How can a nanobody grip a surface that combines a row of negative charges with an exposed stretch of backbone? The target, a DUF1488 family protein from Sphingomonas, poses this problem with an acidic helical face beside a strand near its N-terminus. Burying carboxylates and backbone groups strips away their water, and a binder has to repay that cost. All structures and binding effects here are predicted by computation, and none has been measured.

The target sequence is MASSLVIDQNSLTDNDRERQVEFTAEIDGDDRDFAVKYAVLKELSGDEPEDDALELFERFSDEIVDVCAEAAMKKPSASLIVIDEGDLE

The starting nanobody is EVQLVESGGGLVQPGGSLRLSCTASGMTFENRTSGWYRQAPGNQRELAATISLRGRINYADSVKGRFTISRDKNTVYLQMNSLKPEDTAVYYCHLADPVGRFRVLIYWGQGTQVTVSS

In silico complex, binder last:
Amino acid sequence: MASSLVIDQNSLTDNDRERQVEFTAEIDGDDRDFAVKYAVLKELSGDEPEDDALELFERFSDEIVDVCAEAAMKKPSASLIVIDEGDLE
Amino acid sequence: EVQLVESGGGLVQPGGSLRLSCTASGMTFENRTSGWYRQAPGNQRELAATISLRGRINYADSVKGRFTISRDKNTVYLQMNSLKPEDTAVYYCHLADPVGRFRVLIYWGQGTQVTVSS
């Protein structure tokens, strides 16, 4: 039986002040809140985000959904799951 | 249909070794995150070792230095050395398949029991 994670793309918000992309994702029918730090986008792309955080997020969406699923399994009771560069390792 | 089949589990004394294998059919491990999670009775399933879609390897702190993950086209392996009673669990192979820009499906095997007992 497969599990799934689906990011709600209409919830994507670029929070430049907090330097993160915020969103909700459905994990096996339950909504969870996420934030992906710009540092993750920098690690994936090789470049610091400069007004293109959402474009980088979409470009590396395969890697991002993968790490989000892993993080959710590690933090099953967190109200907000924050993904930083340490989650890439 | 995608199927993952684990093998290599069993009963071993503390300090012993086991090698787990997981064979995939219907899909390959190429360019996909795969690895091993484990679940002891009464606990949540936890990461043991993974290989990311780009080839980065992650280990749980509790197994680092003792477990080694590797893979071929259709098989992912977990070499487990210096086994401890706290490693006793059902070990599950997994495969993550991105099916769209914002969606990932995670496939699981049936599990193989590892028991470390003196």

Residues are numbered sequentially along each chain, without an antibody numbering scheme. In the starting model, the binder's CDR3 pairs backbone to backbone with the target's Ser3, Leu5 and Ile7. CDR1 and CDR2 meet the target's Asp66 and Glu63, and framework residues Tyr37 and Trp108 lie against its Met73. Each mutant adds one substitution to the working design, the best binder so far.

What does G100R do to binding, given that the binder's Gly100, in CDR3, only grazes the target's Asp62? It leaves predicted binding essentially unchanged, and Gly100 stays. Arginine also just brushes Asp62 and forms no salt bridge. The binder's Thr33, Tyr37 and His94 gain contacts with the target's Glu70, to no net benefit. A positive charge near an acid is apparently not enough.

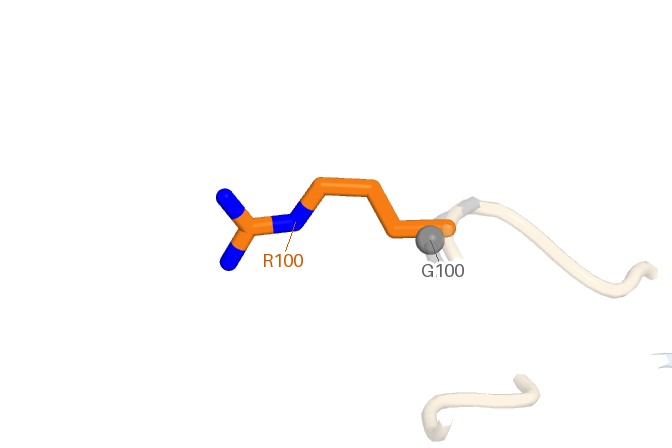
G100R is shown with no target residue near enough to draw; in the close-ups, old side chains are gray, new ones orange and target residues blue. Each close-up shows one of several predicted models, with close polar atoms joined by dashes; some don't hold up in repeat predictions, and the text doesn't count them.

If we introduce L105D, replacing a CDR3 leucine that rests against the target's Ser4, should we expect improvement? Yes, the prediction improves, and Asp105 enters the working design. The aspartate makes only glancing contact with the target's Ser3 and Ser4, so the contacts do not explain the gain. Perhaps a polar group suits this position better than a partly exposed hydrocarbon.

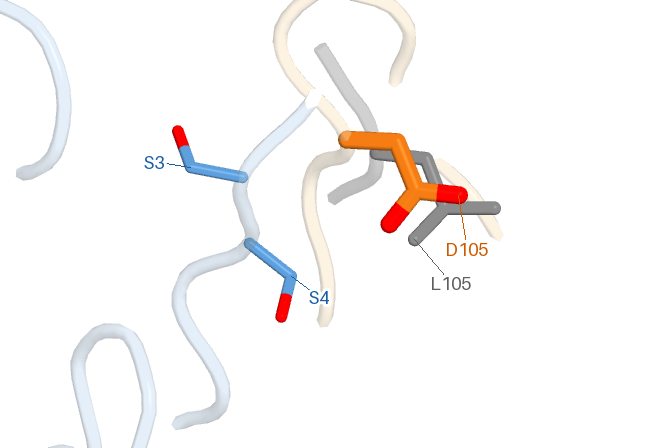
L105D is shown beside the target's Ser3 and Ser4.

The binder's Phe102, in CDR3, forms a backbone hydrogen bond with the target's Ile7 and nestles among Ile7, Gln9, Phe57, Glu58 and Ser61. Would F102Y strengthen, weaken or preserve binding? It preserves it, by this estimate, so Phe102 remains. Tyrosine keeps the backbone bond and all the packing except that with Glu58. The shared aromatic ring probably does the work.

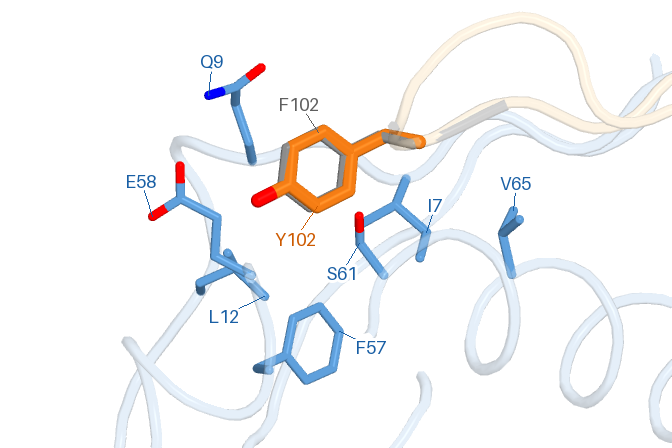
F102Y is shown with target residues including Ile7, Gln9, Phe57 and Ser61.

Further along CDR3, the binder's Ile106 bonds through its backbone to the target's Ser3 and presses against Ala69. Does the I106T mutant retain, exceed or fall short of the working design's binding? It falls far short in the prediction and is discarded. No reliable binding arrangement emerges, so its contacts are unknown. Threonine is branched like isoleucine but smaller and polar, which suggests that this spot needs nonpolar bulk.

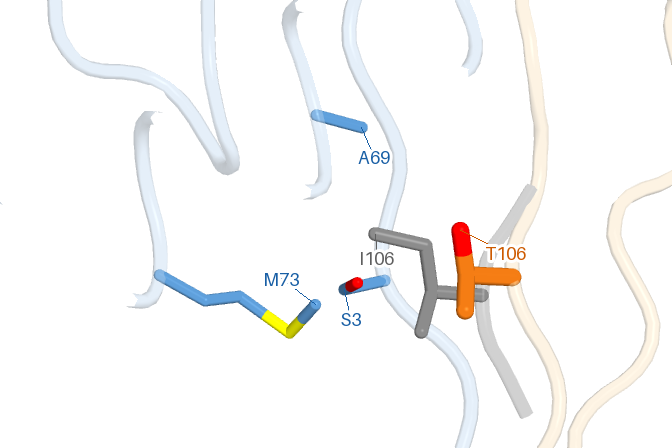
I106T is shown with the target's Ser3, Ala69 and Met73.

In CDR2, the binder's Leu53 lies against the target's Glu63. What is the effect of L53I? It impairs predicted binding, and leucine is kept. Isoleucine loses the packing on Glu63 and only skims the target's Asp66. The two side chains are isomers, so shape is the likely cause: isoleucine branches closer to the backbone.

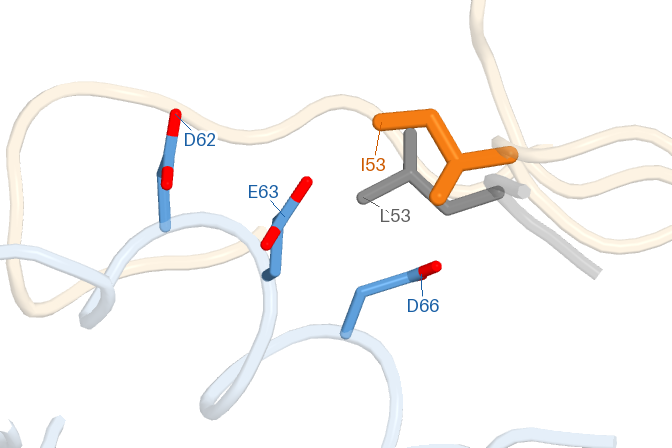
L53I is shown near the target's Asp62, Glu63 and Asp66.

Should we expect I106G to help, when it removes the binder side chain that meets the target's Ala69, beside the backbone bond to Ser3? No, expect a steep decline, so Ile106 stays. Again the model cannot place the binder with confidence. Glycine can still form backbone bonds in principle, but it offers no packing and loosens the chain. Together with threonine, it suggests that the strand pairing needs support from a substantial hydrophobic side chain.

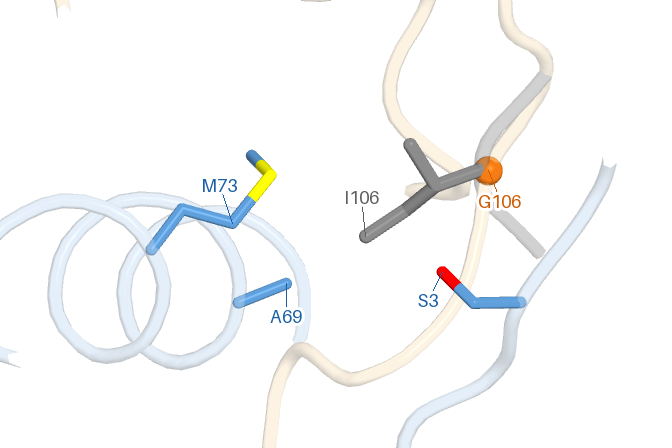
The I106G mutant is laid onto the earlier design's pose, with the target's Ser3, Ala69 and Met73.

What is the best estimate for R103I, where the binder's CDR3 arginine lies across the target's Val6: stronger, weaker or similar binding? Much weaker, by this estimate, and the substitution is dropped. A hydrophobic residue might seem a natural partner for valine, yet the mutant finds no convincing pose. Arginine's reach or its charge may matter, though this result cannot separate the two.

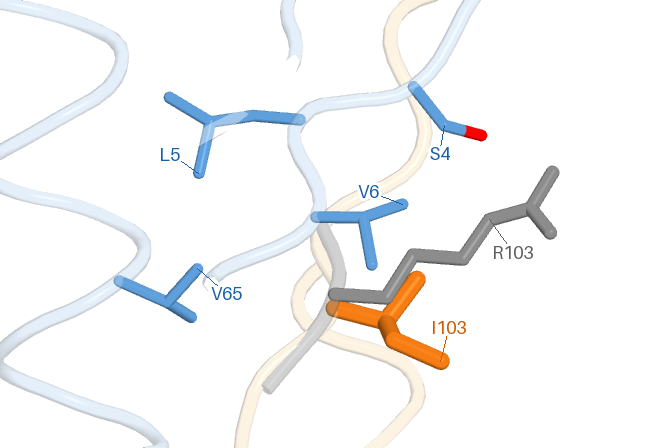
R103I is shown with the target's Ser4, Leu5, Val6 and Val65.

Does L53V, which shortens the CDR2 side chain resting on the target's Glu63, match, beat or trail the working design? It trails in predicted binding, and Leu53 is retained. Like isoleucine, valine makes only faint contact with the target's Asp66. The binder's Arg56 and Val104 gain packing on the target's Leu88 and Leu5, but its Arg101 loses a salt bridge to the target's Glu58. Branching next to the backbone again seems a poor fit.

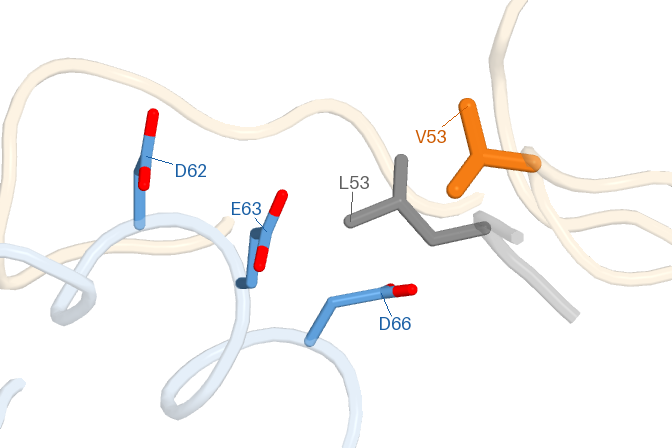
L53V is shown near the target's Asp62, Glu63 and Asp66.

The binder's Asn58, at the end of CDR2, has only a fleeting contact with the target's Lys74. How does N58K affect binding? It enhances predicted binding and is carried forward with Asp105. Lysine forms a salt bridge with the target's Glu70, hydrogen-bonds to the backbone of Asp87, and leans on Leu88 and Glu89. The binder's Arg54 and Arg56 also gain salt bridges, to the target's Asp62 and Glu63 respectively, while its Leu47 leaves the target's Lys74. A long, positive side chain seems well placed to link the acidic helix to the target's C-terminal end.

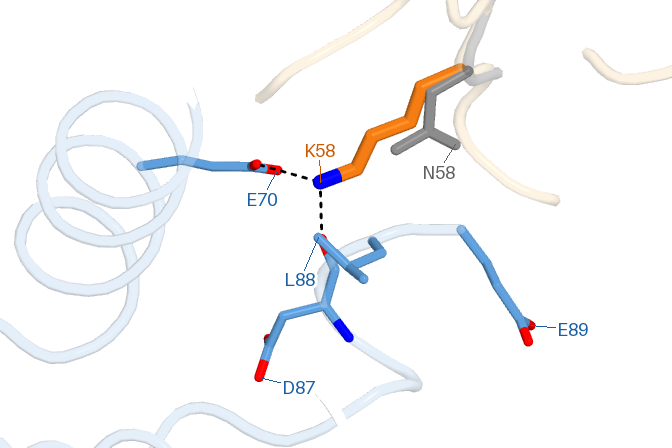
N58K is shown with the target's Glu70, Asp87, Leu88 and Glu89, the old binder laid onto the new pose.

If we make P98N, changing a CDR3 proline that hardly reaches the target's Asp62, should the binder improve? Yes, improvement is expected, and Asn98 joins the working design. Asparagine hydrogen-bonds to the backbone of the target's Asp62 and also to Asp66. The binder's Arg56 gains packing on the target's Leu88, although Leu47 and Phe102 each give up a contact. The likely advantage is that asparagine can donate hydrogen bonds to this oxygen-rich surface, which proline cannot do.

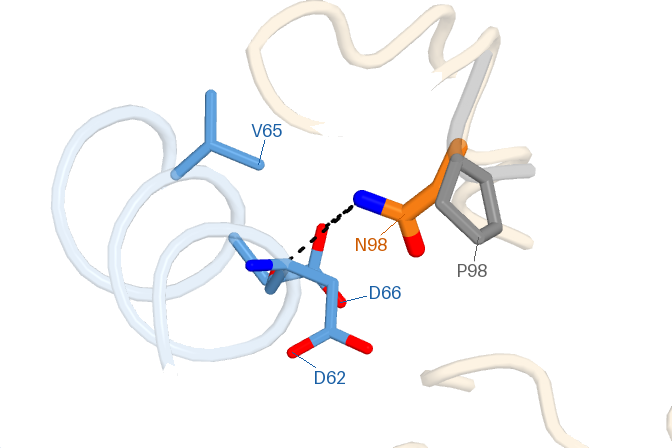
P98N is shown with the target's Asp62, Val65 and Asp66.

Would R103E, reversing the charge of the binder residue that covers the target's Val6, strengthen, weaken or preserve binding? It weakens it greatly, by this estimate, and Arg103 stays. Glutamate still covers Val6, but the binder's Asn98 loses its bond to the target's Asp66. Contact with Val6 is evidently insufficient. Both replacements tried here shorten the side chain and remove a positive charge facing an acidic protein, and either change could contribute.

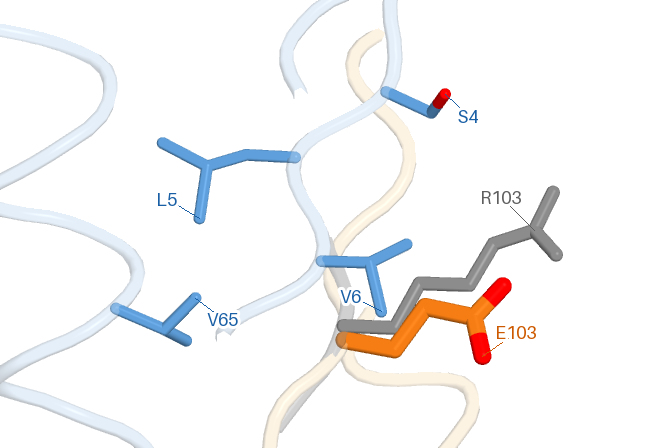
R103E is shown with the target's Ser4, Leu5, Val6 and Val65.

The binder's Ser52, in CDR2, hydrogen-bonds to the target's Glu63. Does S52D retain, exceed or fall short of the working design's binding? It falls short in the model and is set aside. Aspartate makes no lasting contact with the target, and the binder's Arg54 and Arg56 lose salt bridges to the target's Asp62 and Glu63. Replacing a hydrogen-bond donor with a carboxylate probably introduces repulsion and unsettles the neighboring loop.

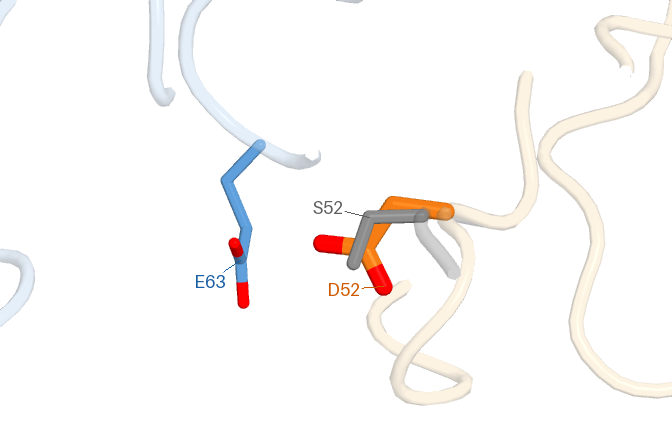
S52D is shown beside the target's Glu63.

What does N98L do, given that the binder's Asn98 bonds to the target's Asp66 and to the backbone of Asp62? It sharply impairs predicted binding, so asparagine is kept. Leucine rests against Asp62 but makes neither hydrogen bond. In CDR2, Ser52 loses its hydrogen bond, and Arg54 and Arg56 each lose a salt bridge. Since leucine is close to asparagine in size, this supports the idea that the amide's polarity is what counts.

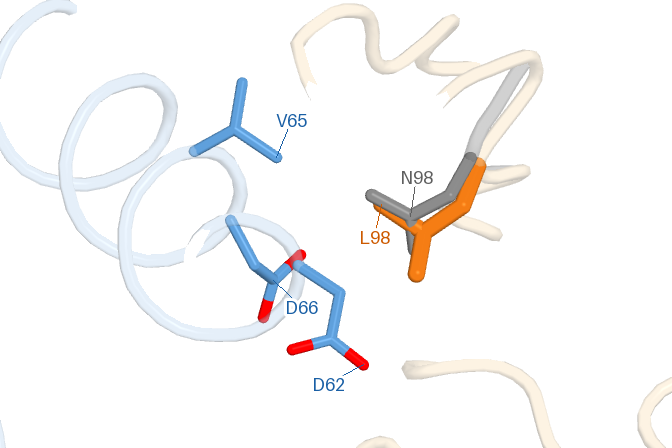
N98L is shown with the target's Asp62, Val65 and Asp66.

With Lys58 and Asn98 now in the binder, should we expect a gain from F102Y? Its Phe102 still has the backbone bond to the target's Ile7 and sits among Ile7, Gln9, Phe57 and Ser61. No, expect no meaningful change, and phenylalanine remains. Tyrosine keeps these contacts and adds the target's Leu12. In both backgrounds, the hydroxyl appears tolerated without being useful.

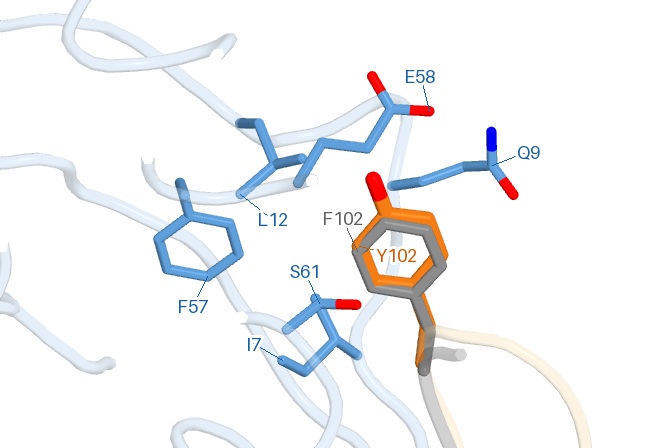
F102Y is shown with target residues including Ile7, Gln9, Leu12, Phe57 and Ser61.

In CDR1, the binder's Thr33 both hydrogen-bonds to the target's Asp66 and presses against it. Would T33S make binding stronger, weaker or much the same? Weaker, by this estimate, so Thr33 stays. Serine retains a hydroxyl yet scarcely reaches Asp66. The binder's Ser52 also loses its bond to the target's Glu63, and its Lys58 comes near the like-charged target Lys74. Threonine's methyl group may both supply packing and hold the hydroxyl in position.

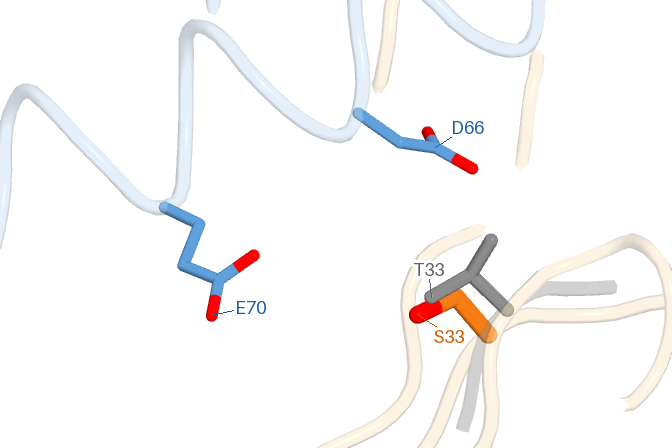
T33S is shown with the target's Asp66 and Glu70.

The binder's Leu53 now lies across both Asp62 and Glu63 of the target. Does L53M equal, surpass or fall below the working design? It falls far below in predicted binding and is not kept. Methionine holds on to Asp62 alone, while the binder's Thr33, Ser52 and Arg54 each lose an interaction with the acidic helix. Methionine is unbranched, so branching near the backbone cannot account for all three declines here. Leucine's particular shape seems to help seat CDR2.

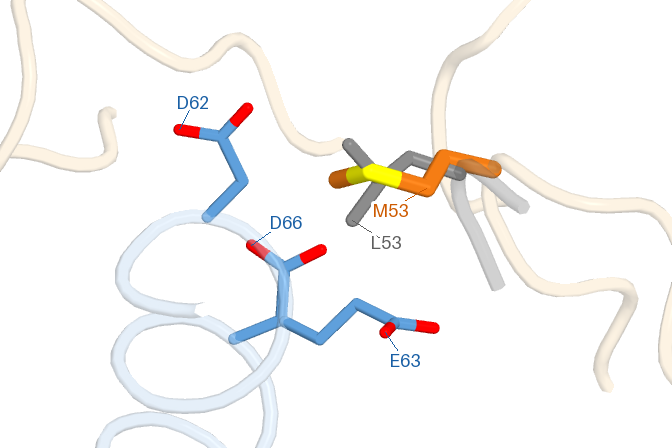
L53M is shown near the target's Asp62, Glu63 and Asp66.

The binder's Arg101, in CDR3, hydrogen-bonds to the backbone of the target's Glu58 and uses its own backbone to bond to Ser61. How does R101P change binding? Predicted binding is about the same, and Arg101 remains. Proline loses the bond to Glu58 but keeps the one to Ser61, while the binder's Gln44 and Phe102 gain contacts with the target's Pro76 and Leu12. The arginine side chain appears dispensable, or its loss may be offset by these contacts and a stiffer loop.

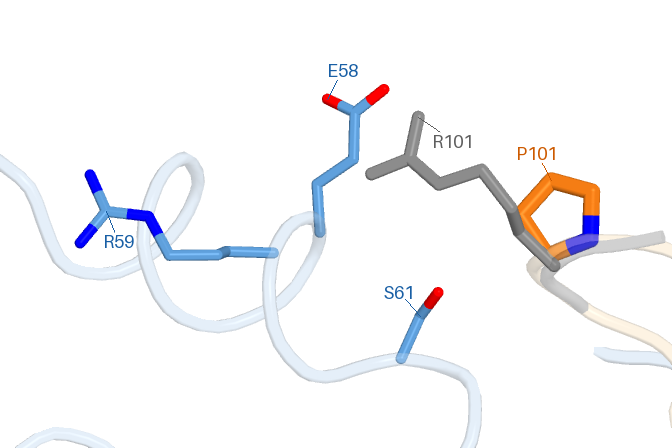
R101P is shown with the target's Glu58, Arg59 and Ser61.

If we introduce T50K, where the binder's CDR2 threonine lightly brushes the target's Glu70, should we expect improvement? No, expect a large decline, and Thr50 is retained. Lysine does form a salt bridge with Glu70. However, the binder's Ser52 and Asn98 lose hydrogen bonds to the target's Glu63 and Asp66, its Arg56 leaves the target's Leu88, and its Lys58 approaches the target's Lys74. A second lysine aimed at Glu70 probably crowds an arrangement that Lys58 already serves.

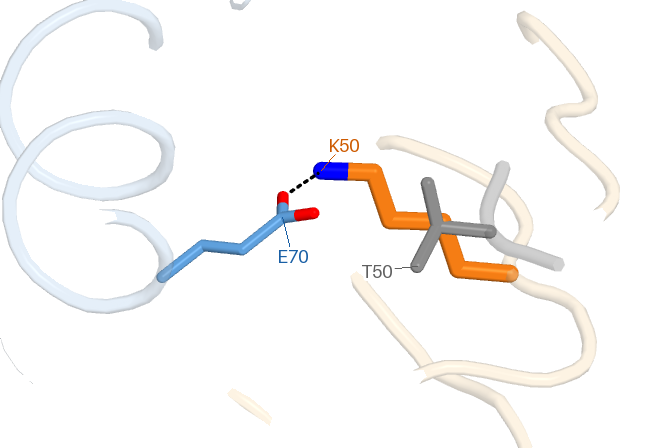
T50K is shown beside the target's Glu70.

The best design overall carries L105D, N58K and P98N. It is predicted to bind far better than the starting nanobody, and its interface is modelled with confidence.

Its sequence is EVQLVESGGGLVQPGGSLRLSCTASGMTFENRTSGWYRQAPGNQRELAATISLRGRIKYADSVKGRFTISRDKNTVYLQMNSLKPEDTAVYYCHLADNVGRFRVDIYWGQGTQVTVSS

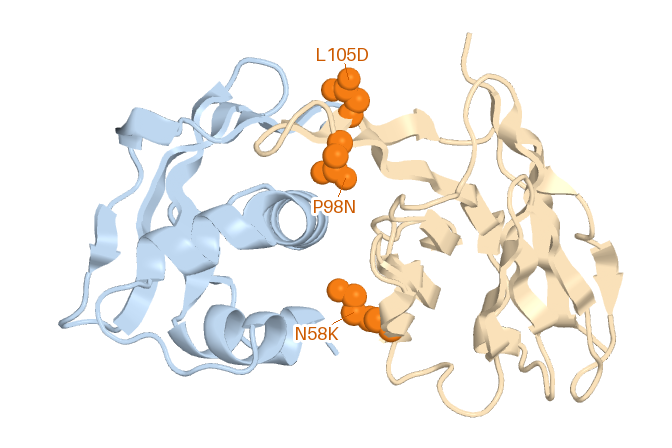
The final complex is shown with the target in pale blue, the binder in pale orange, and side chains that differ from the start as orange spheres.

What, then, does this target want? Along its N-terminal strand, the predictions favor backbone pairing through binder positions 102, 104 and 106. They favor an aromatic ring at 102, either phenylalanine or tyrosine, arginine at 103 and hydrophobic isoleucine at 106, with aspartate preferred to leucine at 105.

Against the target's acidic helix, they favor well-placed hydrogen-bond donors and positive charges: binder Thr33 and Asn98 for Asp66, Ser52 for Glu63, and Lys58 for Glu70, with Leu53 fitting over Asp62 and Glu63. The binder's Arg54 and Arg56 add salt bridges, and Tyr37 and Trp108 cover the target's Met73, though these four were never substituted. Positions 100 and 101 tolerate the changes tried.

The predictions argue against acids at binder positions 52 and 103, isoleucine at 103, leucine at 98, smaller side chains at 33 and 106, and even similar hydrophobic replacements at 53. They also argue against adding positive charge indiscriminately: lysine at 50 gains a salt bridge, yet established bonds are lost around it and predicted binding drops sharply.